A phenylalanine on a strand near the C terminus was the landmark of this site on the plasmid stability protein-like protein from Rickettsiaceae. Beside it ran a helix bearing a tryptophan and an isoleucine, and the binder, a nanobody, lay across both elements. The structures and binding outcomes described here were all computed predictions, with no experimental measurement behind them.

Target sequence: MKYLLDTNVVSEIQKKKSNSQVAAWFSIIHSSQLYLSCITIGEIRKGISKLAKKDKIASLKLEKWLERIIIDYNERILNIDKEICEEWGELMSIDSTNAIDALIAAQAKQSNMILVTRNIKHYNMFNIKIFDPFN

Starting nanobody: QLQLVESGGGLVQAGGSLRLSCTASGRTYIMGWFRQGPGKEREFVALINWDDGSAYYADSVKGRFTISRDNAKNTLYLQMNSLKSEDTAVYYCAAFAADSTSLILKFYWGKGTRVTVSS

The predicted pose of the binder on its target:
Amino acid sequence: MKYLLDTNVVSEIQKKKSNSQVAAWFSIIHSSQLYLSCITIGEIRKGISKLAKKDKIASLKLEKWLERIIIDYNERILNIDKEICEEWGELMSIDSTNAIDALIAAQAKQSNMILVTRNIKHYNMFNIKIFDPFN
Amino acid sequence: QLQLVESGGGLVQAGGSLRLSCTASGRTYIMGWFRQGPGKEREFVALINWDDGSAYYADSVKGRFTISRDNAKNTLYLQMNSLKSEDTAVYYCAAFAADSTSLILKFYWGKGTRVTVSS
Repeated sequence: MKYLLDTNVVSEIQKKKSNSQVAAWFSIIHSSQLYLSCITIGEIRKGISKLAKKDKIASLKLEKWLERIIIDYNERILNIDKEICEEWGELMSIDSTNAIDALIAAQAKQSNMILVTRNIKHYNMFNIKIFDPFN
Repeated sequence: QLQLVESGGGLVQAGGSLRLSCTASGRTYIMGWFRQGPGKEREFVALINWDDGSAYYADSVKGRFTISRDNAKNTLYLQMNSLKSEDTAVYYCAAFAADSTSLILKFYWGKGTRVTVSS
């Protein structure tokens, strides 16, 4: 089984908080089963740039975290190619409310991955496998 | 809906052994055991991948507990050896599975079985 993590899940996993379902699930999943969208890299960079305006020290910690993510995931960061764009067009015909969500869903669908997200309602119309580890 | 039925709990003396079972009514991807001691939060004990049998244990039970499964009976086991008083808890079977009517995956929980370790 392969899992596509959305941005919120990636940041929540970084937080070492509890004996939750998240901690248990993440403990048995091999790192080779975990994938990111290239869009997630952009979303994390956006957060770093915004935080640097408020708290430079915290933004530098996130910078190191993003560098680690890119190294650790490497080829497991999904690009967007023409096949994903074709699927994206199909999904946008179903629901065009959030084009970025539909694009991530297209990546999950084309790669036959489970989308790991807290936002089930944003994706459940796209006929993809979804897991909310925090519910 | 997926049903999980635990059995095998009971009273045992410290240093003793006990075997828990959990039968699932449908397909699962990961199964395992969590426990909740008196006045404590639910904590992880062990998980097993259903397809390849690879397992992961909490540090507090490593070397004393063994998780296993029987694919033909759709049954999960926990062999608990060298039991200590701090192992006293309600033990919950858990499974990671899809809803039969949707593509939403989640953890399902049994009702629990009580284990009491007396000194």

Numbering runs sequentially along each chain and follows no antibody scheme. In the starting model, the nanobody's CDR3 loop met the strand, with Leu103 and Leu105 making backbone hydrogen bonds to target Ile130, and Phe96, Leu105 and Phe107 gathered around that landmark, Phe131. Binder Ile30, Leu47 and Asn49 rested against Ile28 on the target helix. Each candidate carried one substitution in the nanobody and was compared with the baseline, the best design up to that point.

Substituting Phe107 to Asn sharply decreased predicted affinity. The phenylalanine had nestled against target Gln21, Trp25 and Phe131, whereas with asparagine the nanobody could not be placed reliably. A small polar amide was probably a poor replacement for a ring on this largely aromatic surface.

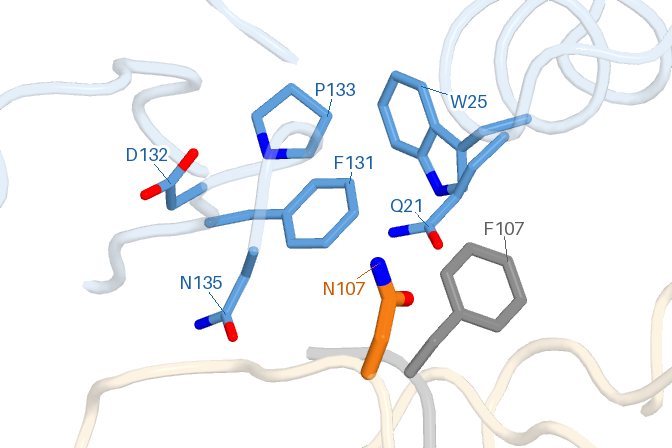
Binder Phe107 (gray) to Asn (orange), with target Gln21, Trp25, Phe131 and nearby residues in blue. Here and below, any dashes link polar atoms that lie close in one sampled model; some don't hold up in repeat predictions, and the text doesn't count them.

Thr101 to Ser left predicted affinity essentially unchanged. Neither side chain at this CDR3 position kept up a contact with the target, so removing a methyl group apparently cost nothing. The baseline kept its threonine.

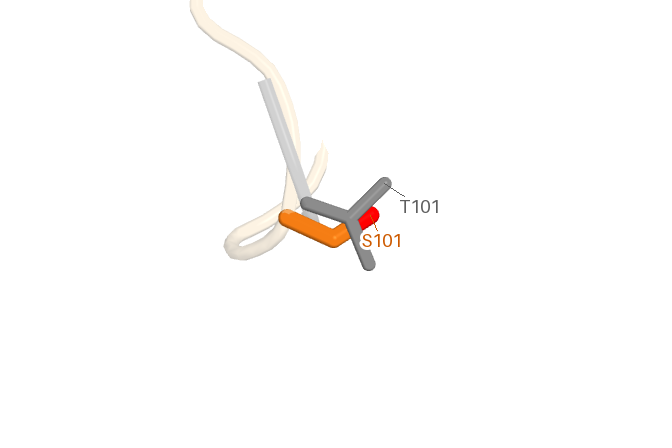
Binder Thr101 to Ser, with no target residue near enough to be drawn.

With Leu103 to Phe, predicted binding stayed about level, and leucine was retained. Both residues lay against target Asn127, Ile128 and Lys129 at the entrance to the strand, and both made the backbone hydrogen bond to Ile130. There seemed to be room for a ring, but no new partner for it.

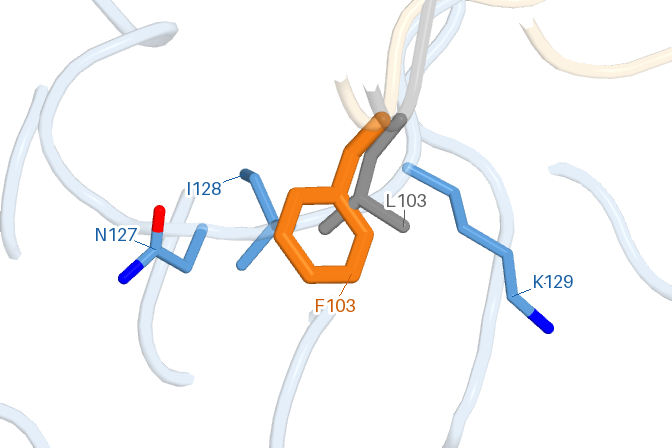
Binder Leu103 to Phe beside target Asn127, Ile128 and Lys129.

Leu105 to Pro was predicted to impair binding severely. Leucine had paired its backbone with target Ile130 and leaned on Phe131, and the proline candidate had no dependable binding mode. Proline lacks an amide hydrogen and restricts the main chain, either of which could have spoiled pairing with a strand.

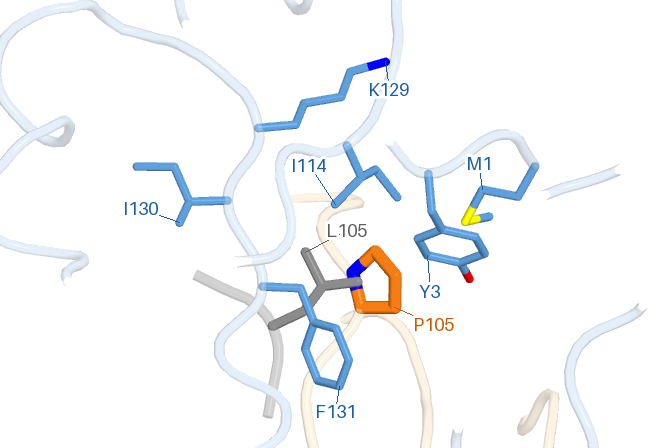
Binder Leu105 to Pro, with target residues including Lys129, Ile130 and Phe131.

Changing Lys106 to Arg made no appreciable difference to predicted affinity and was not carried forward. Lysine only grazed target Phe131, and arginine made no lasting contact. The exchange preserved the positive charge at a position that seemed to contribute little, despite its closely engaged neighbours.

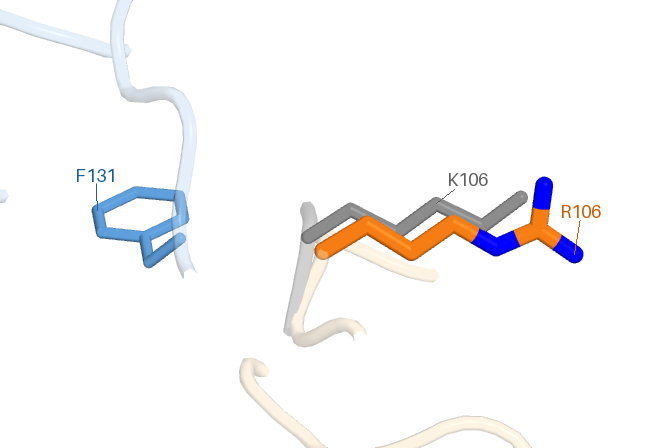
Binder Lys106 to Arg near target Phe131.

Predicted affinity decreased steeply with Phe107 to Arg. The ring's contacts with target Gln21, Trp25 and Phe131 gave way to a complex too uncertain to interpret. Arginine can stack on aromatic rings, but its flexible, charged side chain apparently could not stand in for phenylalanine here.

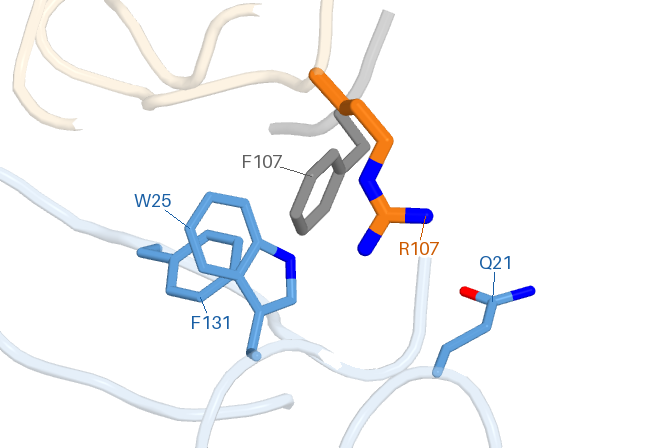
Binder Phe107 to Arg among target Gln21, Trp25 and Phe131.

The candidate carrying Phe96 to Arg showed a large decrease in predicted affinity. Phe96, near the base of CDR3, had sat against target Tyr3 and Phe131, and no trustworthy arrangement emerged once it was replaced. The likely difficulty was the cost of burying a charge in that nonpolar contact.

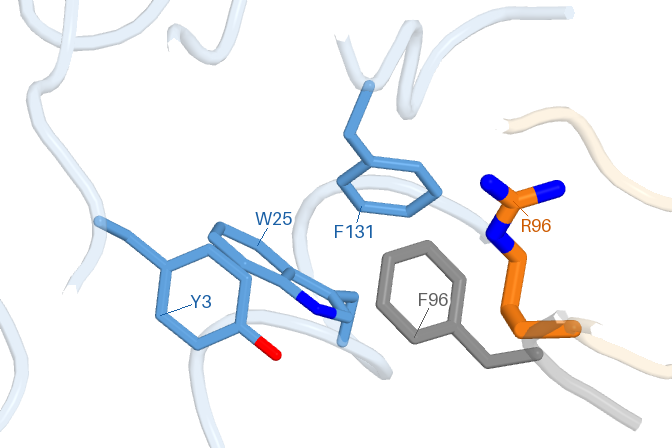
Binder Phe96 to Arg, with target Tyr3, Trp25 and Phe131.

Phe107 to Trp was predicted neither to improve nor to impair binding. The indole reached the same target residues as the phenyl ring: Gln21, Trp25 and Phe131. Set against asparagine and arginine, this suggested that the position needed an aromatic face but allowed some latitude in its size. Phenylalanine stayed in the baseline.

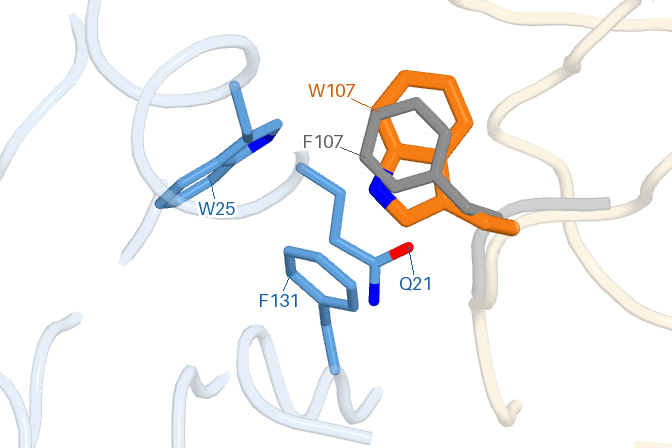
Binder Phe107 to Trp alongside target Gln21, Trp25 and Phe131.

Substituting Asn49 to Arg increased predicted affinity, and this candidate became the baseline. At the edge of CDR2, asparagine had simply rested on target Ile28. Arginine kept that contact and added hydrogen bonds to the Ile28 backbone and to target Gln33. Its length probably let the aliphatic stem cover the isoleucine while the guanidinium reached acceptors around the end of the helix.

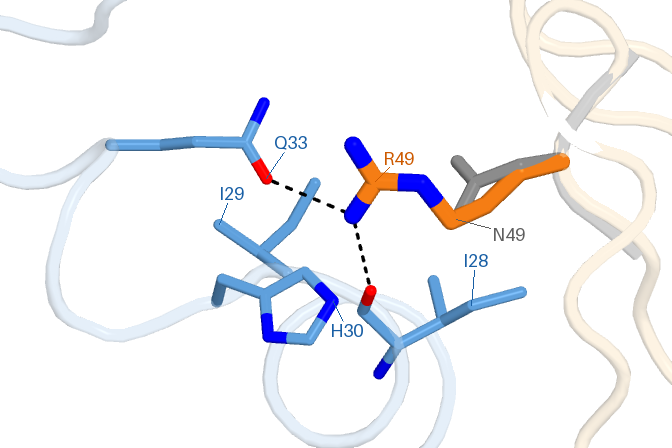
Binder Asn49 to Arg, with target Ile28, Ile29, His30 and Gln33.

Leu103 to Gly decreased predicted affinity relative to the new baseline. Leucine's packing along target Asn127, Ile128 and Lys129 shrank to a glancing contact with Lys129, and the backbone hydrogen bond to Ile130 disappeared. Farther away, binder Tyr56 lost a hydrogen bond to target Ser27. Since phenylalanine had been tolerated, a substantial side chain may have been needed to hold this stretch of backbone against the strand.

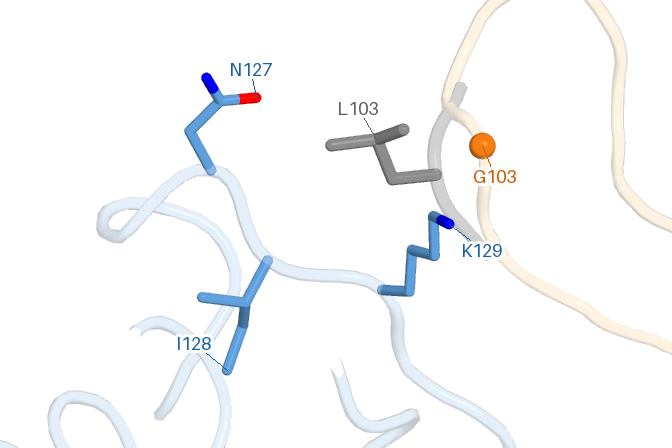
Binder Leu103 to Gly next to target Asn127, Ile128 and Lys129.

Phe107 to Ser was predicted to impair binding greatly. Serine touched target Trp25 and hydrogen bonded to it and to the backbone of Asn135, but gave up Gln21 and Phe131. Binder Ile30, Leu47 and Phe96 also came against Trp25, while Phe34 lost contact with target Gln21 and Tyr56 lost its hydrogen bond to Ser27. The new interactions apparently fell well short of replacing the aromatic ring.

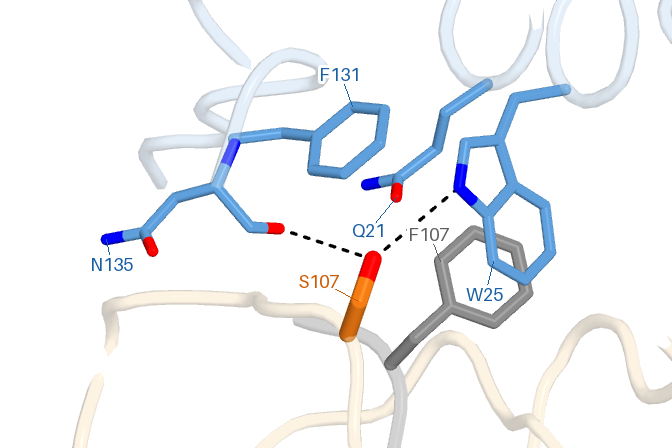
Binder Phe107 to Ser, with target Gln21, Trp25, Phe131 and Asn135.

Predicted affinity held steady after Ile30 to Val, in CDR1. The shorter side chain left target Ile28 and only brushed Met1, and the nanobody shifted. Binder Phe34 and Phe44 moved onto target Ser27, away from Gln21 and Ala24 respectively, while binder Leu47 lost Ala24 and Phe96 gained Met1. The gains and losses may have cancelled, and isoleucine was kept.

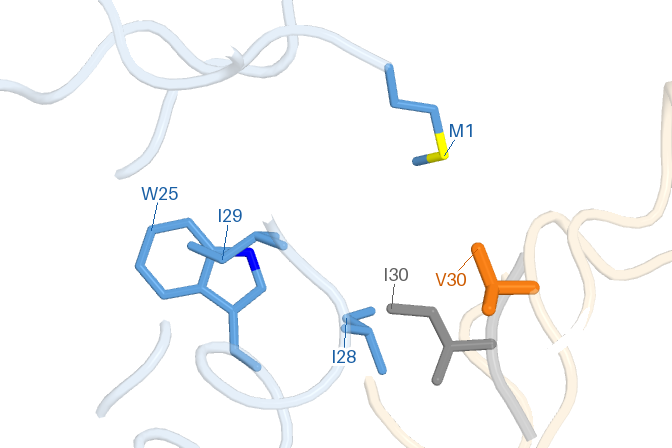
Binder Ile30 to Val near target Met1, Trp25, Ile28 and Ile29.

At the same position, Ile30 to Phe was predicted to impair binding. The ring kept target Ile28 and reached Trp25 as well, but binder Tyr56 lost both its packing and its hydrogen bond with target Ser27. Extra bulk in one place plausibly disturbed the fit elsewhere along the helix.

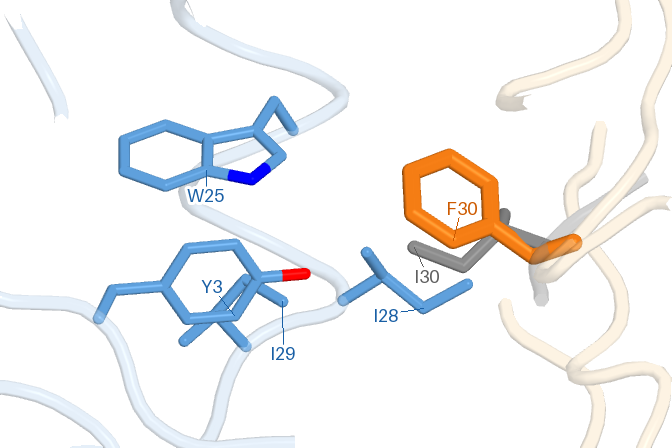
Binder Ile30 to Phe, with target Tyr3, Trp25, Ile28 and Ile29.

Trp50 to Leu had little effect on predicted affinity, so the baseline stood. Although this CDR2 position directly followed Arg49, neither residue engaged the target consistently, which probably explained why so large a ring was dispensable.

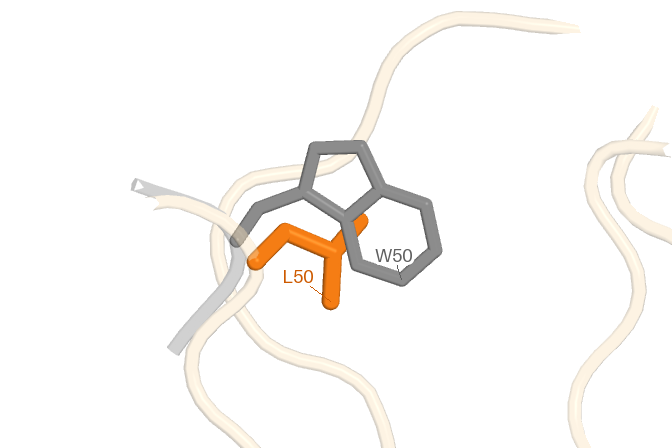
Binder Trp50 to Leu, with no target residue within drawing range.

Changing Arg49 to Trp brought a large decrease in predicted affinity. Arginine had covered target Ile28 and hydrogen bonded to its backbone and to Gln33, whereas the tryptophan candidate found no convincing placement. A rigid indole presumably could not reproduce that reach and bonding, and it may have crowded a spot where the smaller asparagine had fitted.

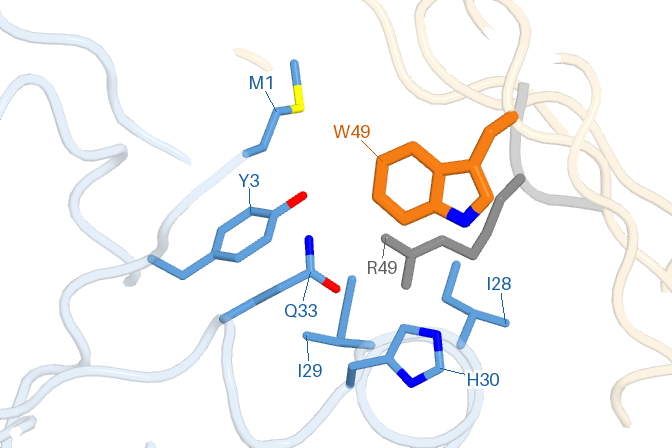
Binder Arg49 to Trp, with target residues including Ile28, His30 and Gln33.

Leu105 to Phe was predicted to improve binding and joined Arg49 in the baseline. In the preceding model, leucine lay against target Ile114 and Lys129. Phenylalanine held those contacts, preserved the backbone hydrogen bond to Ile130, and extended to Met1 and Phe131. Unlike proline, it left the strand pairing intact, and its broader face probably covered the nonpolar surface more fully.

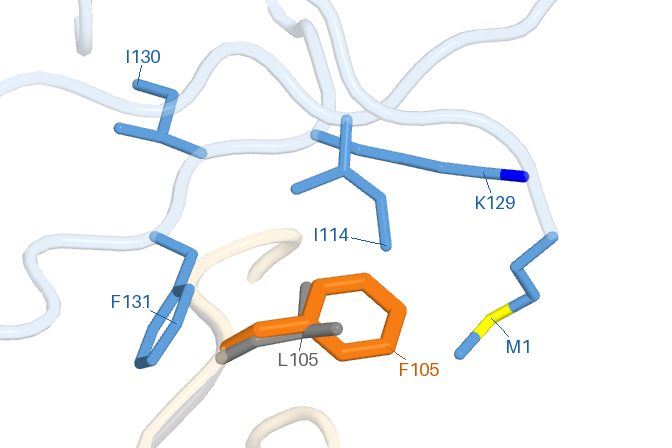
Binder Leu105 to Phe, with target Met1, Ile114, Lys129, Ile130 and Phe131.

With Phe96 to Ile, predicted affinity increased, and the substitution was carried forward. The ring had contacted target Met1, Tyr3 and Phe131, whereas isoleucine sat against Trp25 and Phe131. Elsewhere, binder Phe105 gained a backbone hydrogen bond to target Asp132, Ile104 met target Ile130, and Tyr56 met target Ile28. In exchange, binder Leu103 let go of Lys129 and Phe107 of Trp25. A smaller side chain that remained hydrophobic, as arginine had not, may have let CDR3 settle further along the strand.

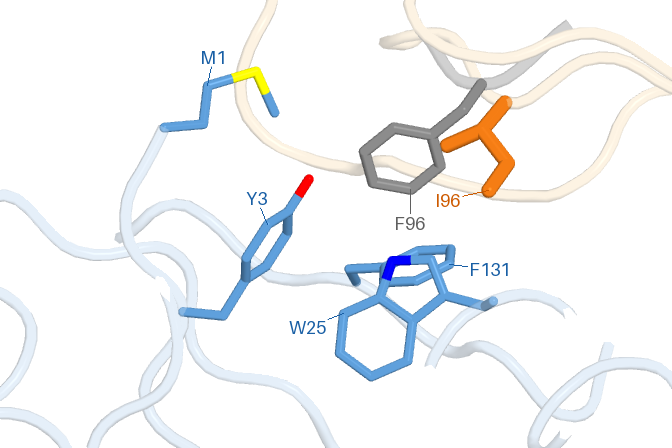
Binder Phe96 to Ile among target Met1, Tyr3, Trp25 and Phe131.

Phe107 to Met decreased predicted affinity by a wide margin. Phenylalanine had by then been seated against target Gln21, Phe131 and Pro133, while methionine merely skimmed Gln21, Phe131 and Asn135. The backbone hydrogen bond between binder Phe105 and target Asp132 was also lost. Hydrophobicity alone seemed insufficient, and the flat ring may have helped to brace the neighbouring backbone.

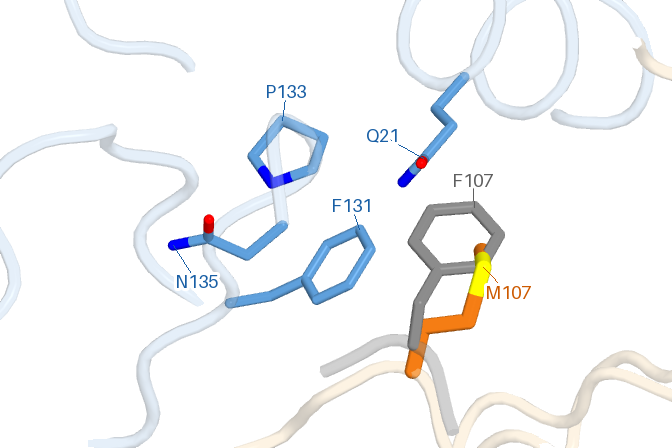
Binder Phe107 to Met, with target Gln21, Phe131, Pro133 and Asn135.

The best design overall combined Asn49 to Arg, Phe96 to Ile and Leu105 to Phe. It was predicted to bind far better than the starting nanobody, and its interface was modelled with confidence.

Final nanobody: QLQLVESGGGLVQAGGSLRLSCTASGRTYIMGWFRQGPGKEREFVALIRWDDGSAYYADSVKGRFTISRDNAKNTLYLQMNSLKSEDTAVYYCAAIAADSTSLIFKFYWGKGTRVTVSS

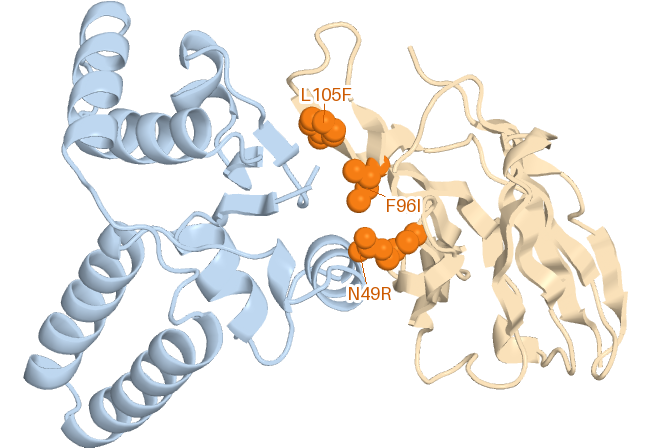
The whole final complex, with the target in pale blue, the binder in pale orange, and binder Arg49, Ile96 and Phe105 as orange spheres.

Taken together, the predictions favored a binder whose CDR3 backbone paired with target Ile130 and Asp132 while hydrophobic side chains surrounded Phe131. On the binder, that meant an aromatic ring at 107, either Phe or Trp, with Phe preferred over Leu at 105, Ile over Phe at 96, and Leu or Phe at 103. Along the target helix, they favored a modest aliphatic residue at binder position 30, and Arg at 49 to reach the target's Ile28 backbone and Gln33. Binder positions 50, 101 and 106 were indifferent to the substitutions tried. The choices to avoid, by these predictions, were a nonaromatic residue at 107, proline at 105, glycine at 103, arginine at 96, and a bulky ring at 30 or 49.